# Substitutions in a minibinder against a TrmB-domain protein

The target was a protein from Thermoplasmata containing the N-terminal domain of the transcription regulator TrmB. Its site was mostly helical, with aliphatic and aromatic side chains interspersed with charged ones.

Target sequence: MAEKVRKKLGEVLKQWGFGEIEADIFAILATKDKLTAKEISKEAGCAYSTTINSLNSLRRMGYVERTRKNRKFVYSANLDFVKIIDREINKISGLLNDLKQEIHKLGGKYKEGIKELAIKVEKALKYLEKKKNVKEGVK

Starting design, a three-helix minibinder of 75 residues: MSELERRVKILIDFLYDVFGQDNEDVKEFERDSNEFLEFVLPVIKAVPSNAPYFHRFGAQYFIEAFLKMYRKANS

Backbone model:
Amino acid sequence: MAEKVRKKLGEVLKQWGFGEIEADIFAILATKDKLTAKEISKEAGCAYSTTINSLNSLRRMGYVERTRKNRKFVYSANLDFVKIIDREINKISGLLNDLKQEIHKLGGKYKEGIKELAIKVEKALKYLEKKKNVKEGVK
Amino acid sequence: MSELERRVKILIDFLYDVFGQDNEDVKEFERDSNEFLEFVLPVIKAVPSNAPYFHRFGAQYFIEAFLKMYRKANS
Repeated sequence: MAEKVRKKLGEVLKQWGFGEIEADIFAILATKDKLTAKEISKEAGCAYSTTINSLNSLRRMGYVERTRKNRKFVYSANLDFVKIIDREINKISGLLNDLKQEIHKLGGKYKEGIKELAIKVEKALKYLEKKKNVKEGVK
Repeated sequence: MSELERRVKILIDFLYDVFGQDNEDVKEFERDSNEFLEFVLPVIKAVPSNAPYFHRFGAQYFIEAFLKMYRKANS
């Protein structure tokens, strides 16, 4: 059952544009406890150097963390996504606020399509603020 | 169907397959996903260059939901 879930998770992540090796490695770590890079390399069927490169990429993205156990580095899926999601919400909100400012410079009366876009941008911003407040424990 | 809509359907189908058709957490994820699509698809249509940010957010939201449900089922 865990093996079937792991394989399906890997496939789903690839459909979402994860790198093929990164998706497989993350699926392993999401369904197992902490593993060394050697154990991950063996389970994923990837060369050690490729495994290390993919683990570093996953760590940079915030999906995987590295800690120490018995004087060896071990890797695990990051279970605290509040910081990762907040970072992404802030980035998207910044892009949407920039768009709102550009629309505002046009005066809002130039074209009806611009007015509709401003409404849609505001609704997207409110949705993202709602999601950020839930993640921070505000309801 | 847009690429984001197709990708979200894949996530929902996967969660129902793993956690069961009657799982209330998956039903909640599905409702949240539909709300997400309602608000972001018009922005993506208007500014296609922003699409990757919404895809990344969707993946992160999915991963959090999956890990939470998986730990609950295997605690």

Structures and binding outcomes were all computed, and none was measured. Each variant was made from, and compared with, the best design up to that point, termed the reference. All substitutions were in the binder.

## Leu4Phe + Phe14Ile

In helix 1, Leu4 lay against target Trp16, and Phe14 against target Lys8, Leu9 and Val12. With phenylalanine and isoleucine in their places, predicted affinity fell sharply. No reliable complex emerged, leaving the cause unresolved.

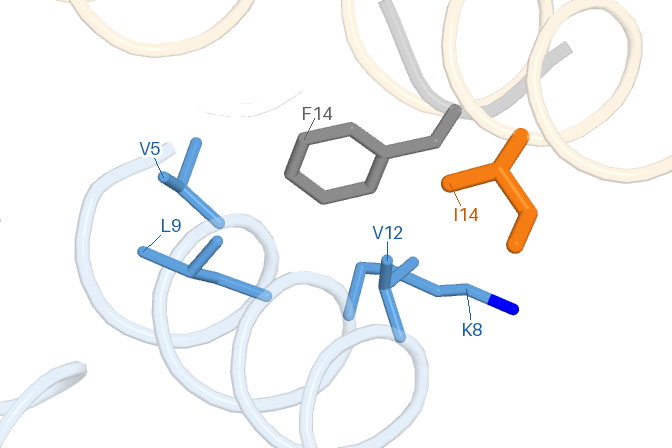
Phe14Ile is shown with the old side chain in gray, the new one in orange, and target Val5, Lys8, Leu9 and Val12 in blue. These views use one predicted model apiece and draw its polar contacts as dashes; the text goes by what most predictions agree on, which may be fewer bonds.

## Ala46Glu + Phe62Gln

Ala46 in helix 2 touched target Leu117, while Phe62 in helix 3 met target Leu9 and Val12. The calculation strongly disfavored the variant and could not place it with confidence. Both substitutions put polar groups at hydrophobic contacts, so either could have been responsible.

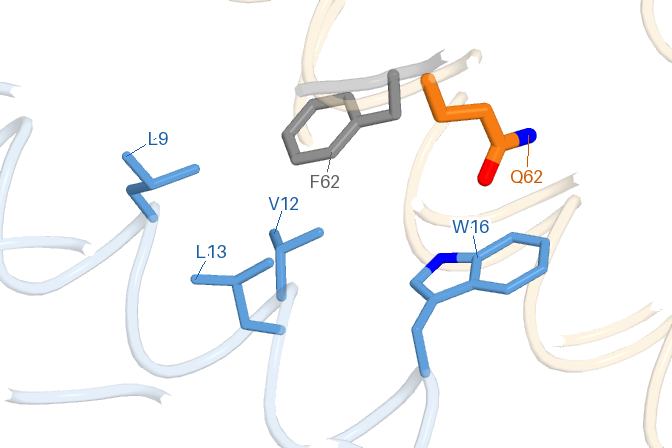
Phe62Gln is shown with target Leu9, Val12, Leu13 and Trp16.

## Tyr53Phe + Leu67Pro

Along helix 3, Tyr53 contacted target Lys91, Ile92 and Leu95, and Leu67 contacted target Ala30, Leu79 and Phe81. By the model, the variant was far less likely to bind, and its position was uncertain. Proline lacks a backbone NH and may have disrupted the helix, although its effect was not isolated.

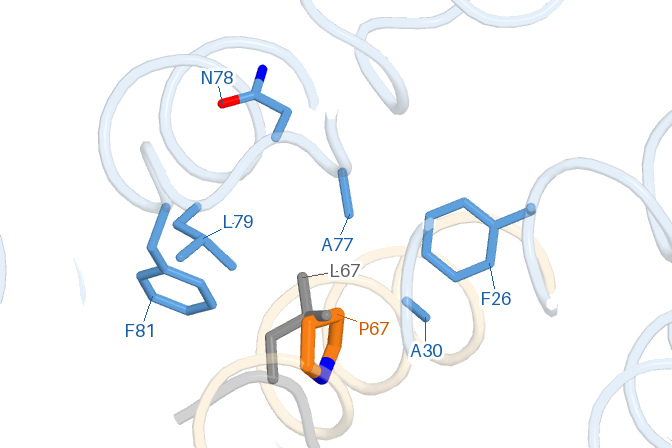
Leu67Pro is shown with target Phe26, Ala30, Leu79 and Phe81.

## Arg7Lys + Phe39Ile

Arg7 in helix 1 rested on target Trp16, hydrogen-bonding to it through its own backbone and also to the backbone of target Gln15. Phe39 in helix 2 met target Lys123 and Tyr127. Predicted affinity rose, and both substitutions were carried forward. Lys7 kept only the tryptophan contacts, while Ile39 added target Ala124. The smaller side chain may have fitted closer to that target helix, but neither change was tested alone.

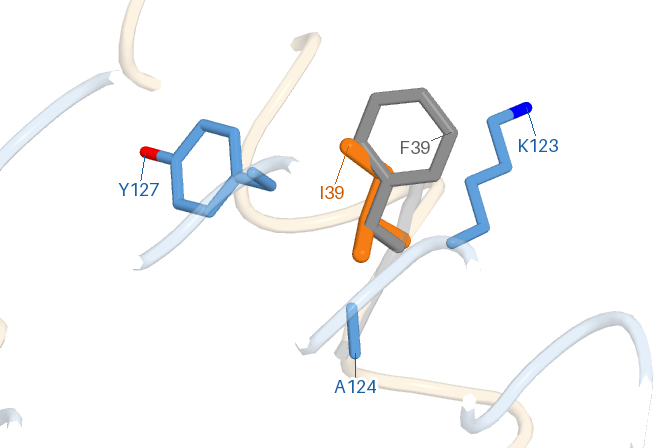
Phe39Ile is shown with target Lys123, Ala124 and Tyr127.

## Phe66Thr

Phe66 in helix 3 covered target Val5 and Leu9. The threonine variant was predicted to bind much more weakly. Thr66 reached only the leucine, and although contacts formed elsewhere, binder Leu4, Lys7 and Val8 lost interactions with target Trp16. The large ring probably helped seat the binder as a whole.

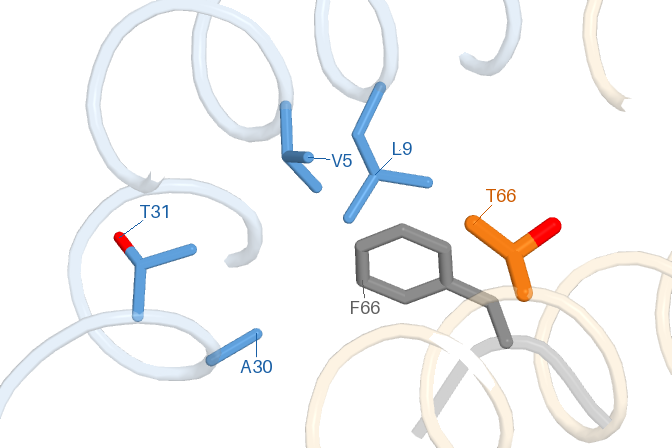
Phe66Thr is shown with target Val5, Leu9, Ala30 and Thr31.

## Leu11Phe + Leu67Gly

Leu11 in helix 1 touched target Trp16, and Leu67 sat among target Ala30, Leu79 and Phe81. A large decrease in predicted affinity followed their replacement. Phe11 added target Val12, but Gly67 only grazed target Leu79, and binder Phe62 lost its packing. Glycine plausibly left a hydrophobic pocket empty and loosened the helix, though crowding by Phe11 could not be excluded.

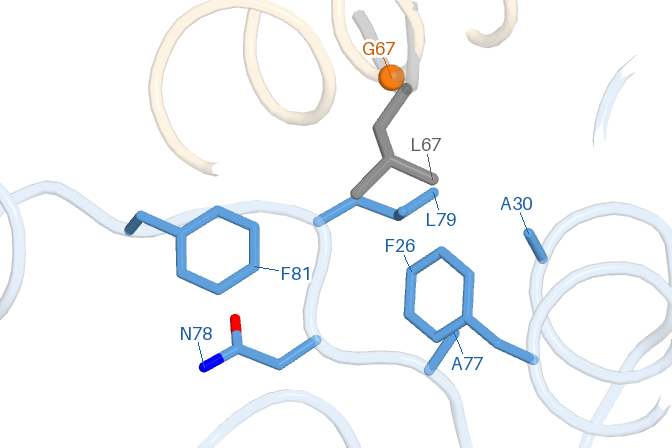
Leu67Gly is shown with target Phe26, Ala30, Leu79 and Phe81.

## Val47Ile + Tyr70His

Val47, in a loop, contacted target Leu99; Tyr70, late in helix 3, contacted target Val5 and Thr31. This pair was strongly disfavored by the calculation. Ile47 kept its partner, whereas His70 retained only the threonine. Poorer coverage of the target valine may have contributed, but the contacts did not explain so large an effect.

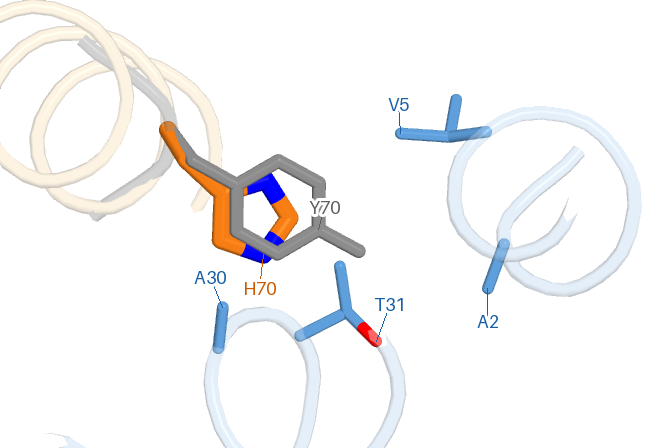
Tyr70His is shown with target Ala2, Val5, Ala30 and Thr31.

## Lys7Arg + Phe66Leu

Lys7, packed and backbone-bonded to target Trp16, reverted to arginine, while Phe66, over target Val5 and Leu9, became leucine. Predicted affinity fell steeply. Leu66 held only the valine, Arg7 scarcely reached target Gln15, and helix 1 traded contacts at target Val12 and Trp16 for ones at target Lys4. As with threonine, removing the ring may have shifted the binder, though the reversion could also have mattered.

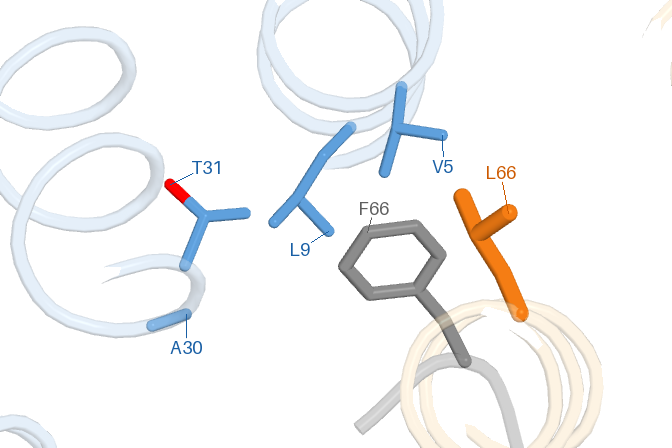
Phe66Leu is shown with target Val5, Leu9, Ala30 and Thr31.

## Arg56Leu + Phe66Tyr

Arg56 in helix 3 formed a salt bridge with target Glu88, and Phe66 lay on target Val5 and Leu9. The model rated the variant much less likely to bind and gave no dependable arrangement. Losing the charge pair, burying a new hydroxyl, or both could have accounted for this.

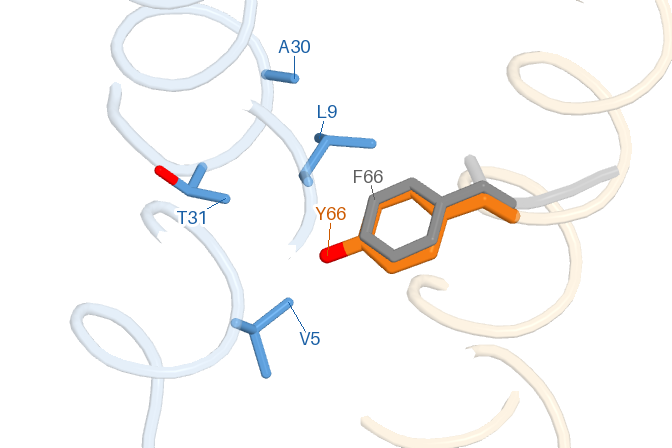
Phe66Tyr is shown with target Val5, Leu9, Ala30 and Thr31.

## Val43Ile + Leu67Gln

In the reference, Val43 of helix 2 touched target Val121, and Leu67 touched target Ala30, Leu79 and Phe81. Weaker binding was predicted for the variant. Ile43 added target Leu96 and Lys120, but Gln67 merely brushed its surroundings. A polar amide probably suited this hydrophobic pocket poorly, consistent with the other paired replacements of Leu67.

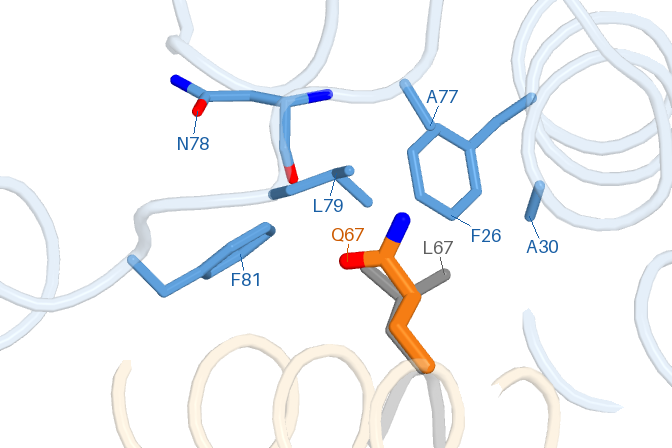
Leu67Gln is shown with target Phe26, Ala30, Leu79 and Phe81.

## Ala46Met

Ala46, at the end of helix 2, faced target Leu117. With methionine there, predicted affinity decreased. Met46 found no new partner; helix 2 gained contacts with target Tyr127 but lost those from binder Glu35 to target Lys130 and from binder Pro42 to target Lys120. The added bulk may have displaced the helix.

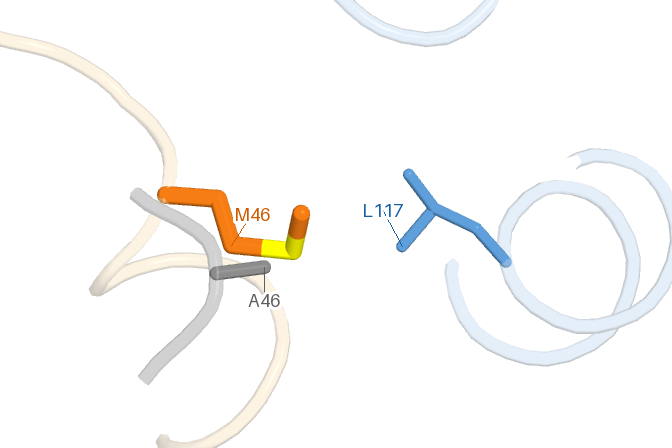
Ala46Met is shown with target Leu117.

## Phe57Leu + Glu64Gly

In helix 3, Phe57 contacted target Ile85, Ile89 and Ile92, while Glu64 lay against target Phe81 and Ile85 and formed a salt bridge with target Lys135. The variant was predicted to bind more tightly and became the reference. Leu57 met target Glu88, Ile89 and Ile92, and Gly64 hardly touched target Phe81. Binder Gln60 gained a hydrogen bond to target Tyr63, and binder Tyr61 reached target Ile85. Together, the smaller residues may have let the helix settle while removing a carboxylate from a hydrophobic surface.

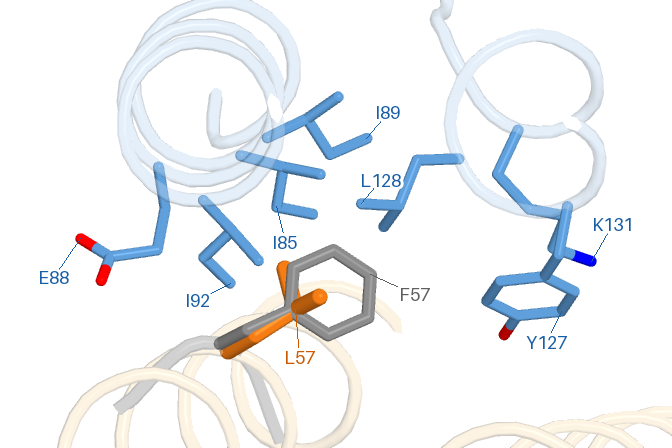
Phe57Leu is shown with target Ile85, Glu88, Ile89 and Ile92.

## Ile63Met + Phe66Leu

Binder Ile63 in helix 3 was enclosed by target Leu13, Phe18, Phe26, Tyr63 and Phe81, and Phe66 covered target Val5 and Leu9. Predicted affinity decreased markedly. Leu66 kept both partners, but Met63 touched only target Leu9, Leu13 and Phe81, and helix 1 contacts shifted again. Flexible methionine may have filled the aromatic pocket less well, compounding the loss of the ring at position 66.

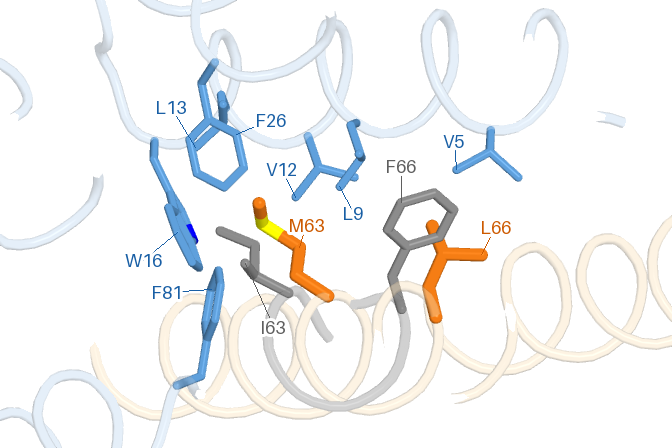
Ile63Met + Phe66Leu is shown with target Val5, Leu9, Leu13, Phe26 and Phe81.

## Pro42Asp + His55Met

Pro42 in helix 2 leaned on target Lys120, and His55 in helix 3 skimmed target Trp16. The calculation disfavored this pair. Asp42 stayed against the lysine without a salt bridge, while Met55 engaged the tryptophan and binder Leu4 lost it. One contact appeared to replace another, and the cause of the decline was unclear.

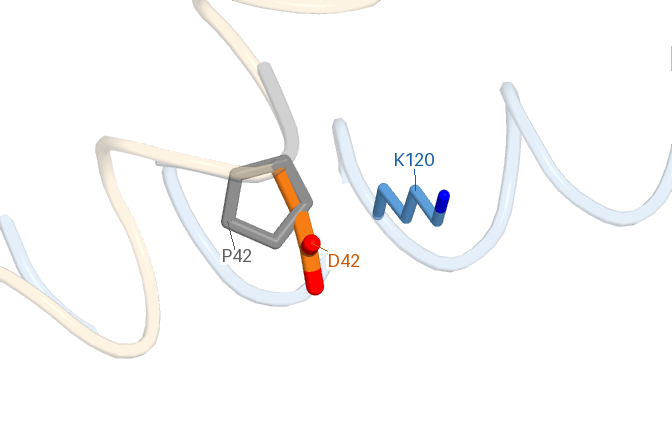
Pro42Asp is shown with target Lys120.

## Val43Glu + Ile63Asp

Val43 now contacted target Lys120, and binder Ile63 occupied the pocket of target Leu13, Phe18, Phe26, Tyr63 and Phe81. With acidic residues at both positions, binding became far less likely by the model. No trustworthy complex was obtained. Burying aspartate among aromatic rings would carry a heavy desolvation cost, although Glu43 may have shared the blame.

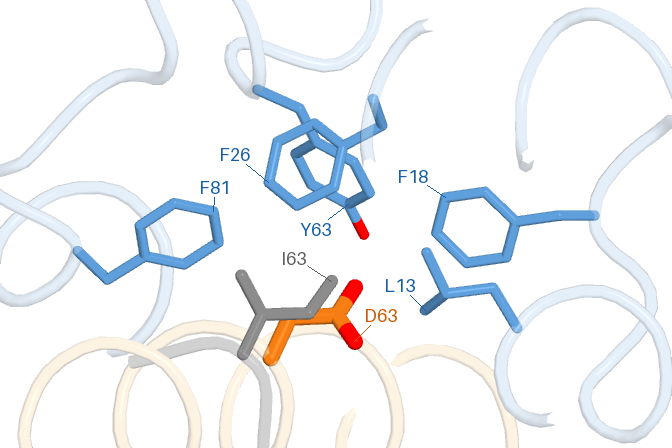
Ile63Asp, laid onto the reference pose, is shown with target Leu13, Phe18, Phe26, Tyr63 and Phe81.

## Leu11Ser

Leu11 made a nonpolar contact with target Trp16. Predicted affinity increased with serine, and this substitution joined the reference. Ser11 hydrogen-bonded to the tryptophan, while the backbone bond from binder Lys7 disappeared. Further hydrogen bonds linked binder Arg6 to target Gln15 and binder Tyr61 to target Tyr127. The small hydroxyl side chain probably offered the indole NH a well-placed partner.

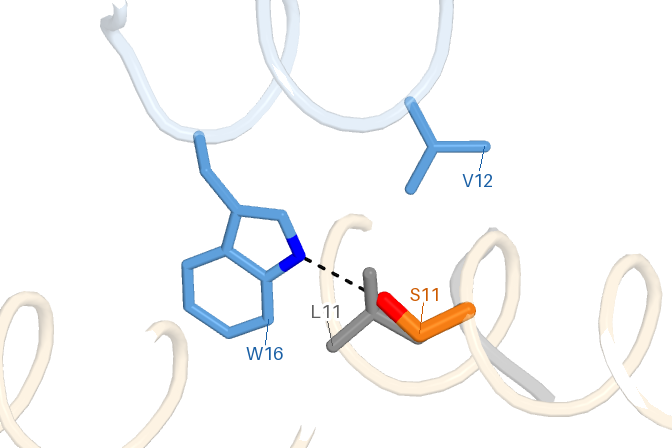
Leu11Ser is shown with target Val12 and Trp16.

## Arg6Lys + Phe66Trp

Arg6 in helix 1 hydrogen-bonded to target Gln15, and Phe66 now touched target Val5, Leu9 and Thr31. Predicted affinity was essentially unchanged, so the reference was retained. Lys6 made no persistent contact, whereas Trp66 preserved the packing and added a hydrogen bond to the backbone of target Ala30. The larger ring seemed tolerated, though a gain and a loss may have cancelled.

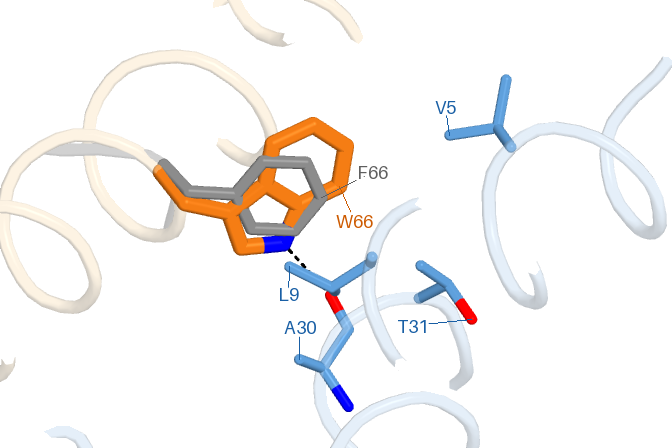
Phe66Trp is shown with target Val5, Leu9, Ala30 and Thr31.

## Ile39Trp + Gln60Ile

Ile39 contacted target Lys123, Ala124 and Tyr127; Gln60 in helix 3 hydrogen-bonded to target Tyr63 and touched target Ile84 and Glu88. The variant was predicted to bind more weakly. Trp39 exchanged target Lys123 for Leu128, and Ile60 added target Phe81 and Ile85, but the hydrogen bonds to target Tyr63 and Tyr127 were lost. Extra nonpolar contact apparently did not compensate.

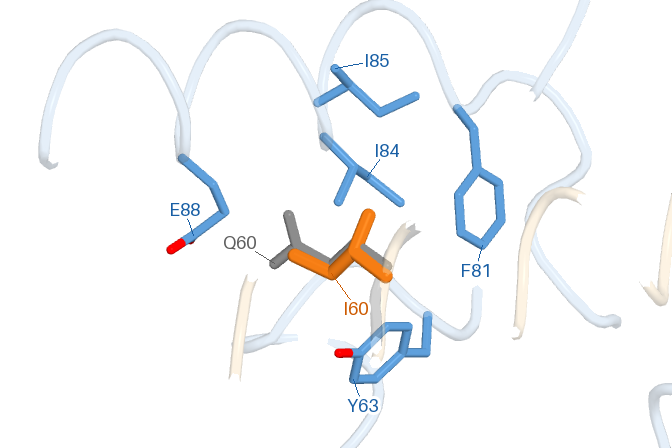
Gln60Ile is shown with target Tyr63, Phe81, Ile84, Ile85 and Glu88.

## Arg7Lys + Leu11Ser + Phe39Ile + Phe57Leu + Glu64Gly

The highest-ranked design combined these substitutions and was predicted to bind much more tightly than the starting design.

Final sequence: MSELERKVKISIDFLYDVFGQDNEDVKEFERDSNEFLEIVLPVIKAVPSNAPYFHRLGAQYFIGAFLKMYRKANS

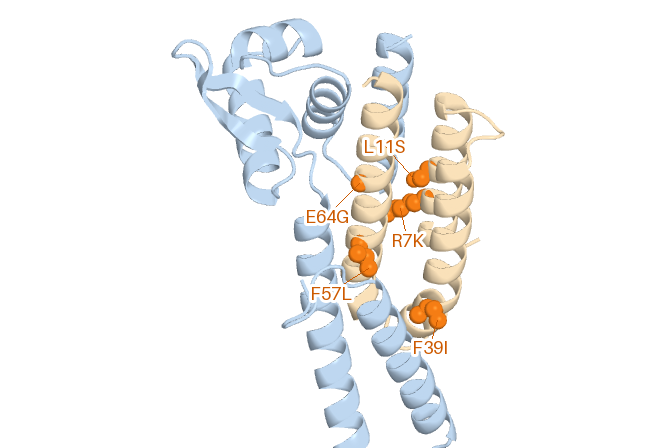
The final complex is shown with the target in pale blue, the binder in pale orange, and side chains that differ from the start as orange spheres.

## What the predictions favored

The predictions favored a hydrophobic face on binder helix 3: isoleucine at 63 in the pocket around target Phe18 and Phe26, phenylalanine or tryptophan at 66 over target Val5 and Leu9, and leucine at 67 against target Leu79 and Phe81. Binder Phe14, Phe62 and Tyr70 extended this face, while binder Arg56 and Gln60 supplied polar partners for target Glu88 and Tyr63. Apart from position 66, these preferences rested on paired substitutions.

Elsewhere, the calculation preferred smaller residues: serine at 11 to hydrogen-bond with target Trp16, alanine over methionine at 46 and, within pairs, isoleucine at 39 with lysine at 7, and leucine at 57 with glycine at 64. It argued against losing the ring at 66 and, less directly, against acidic or amide side chains at the hydrophobic contacts of 62, 63 and 67, proline or glycine at 67, and bulk gained at the expense of hydrogen bonds.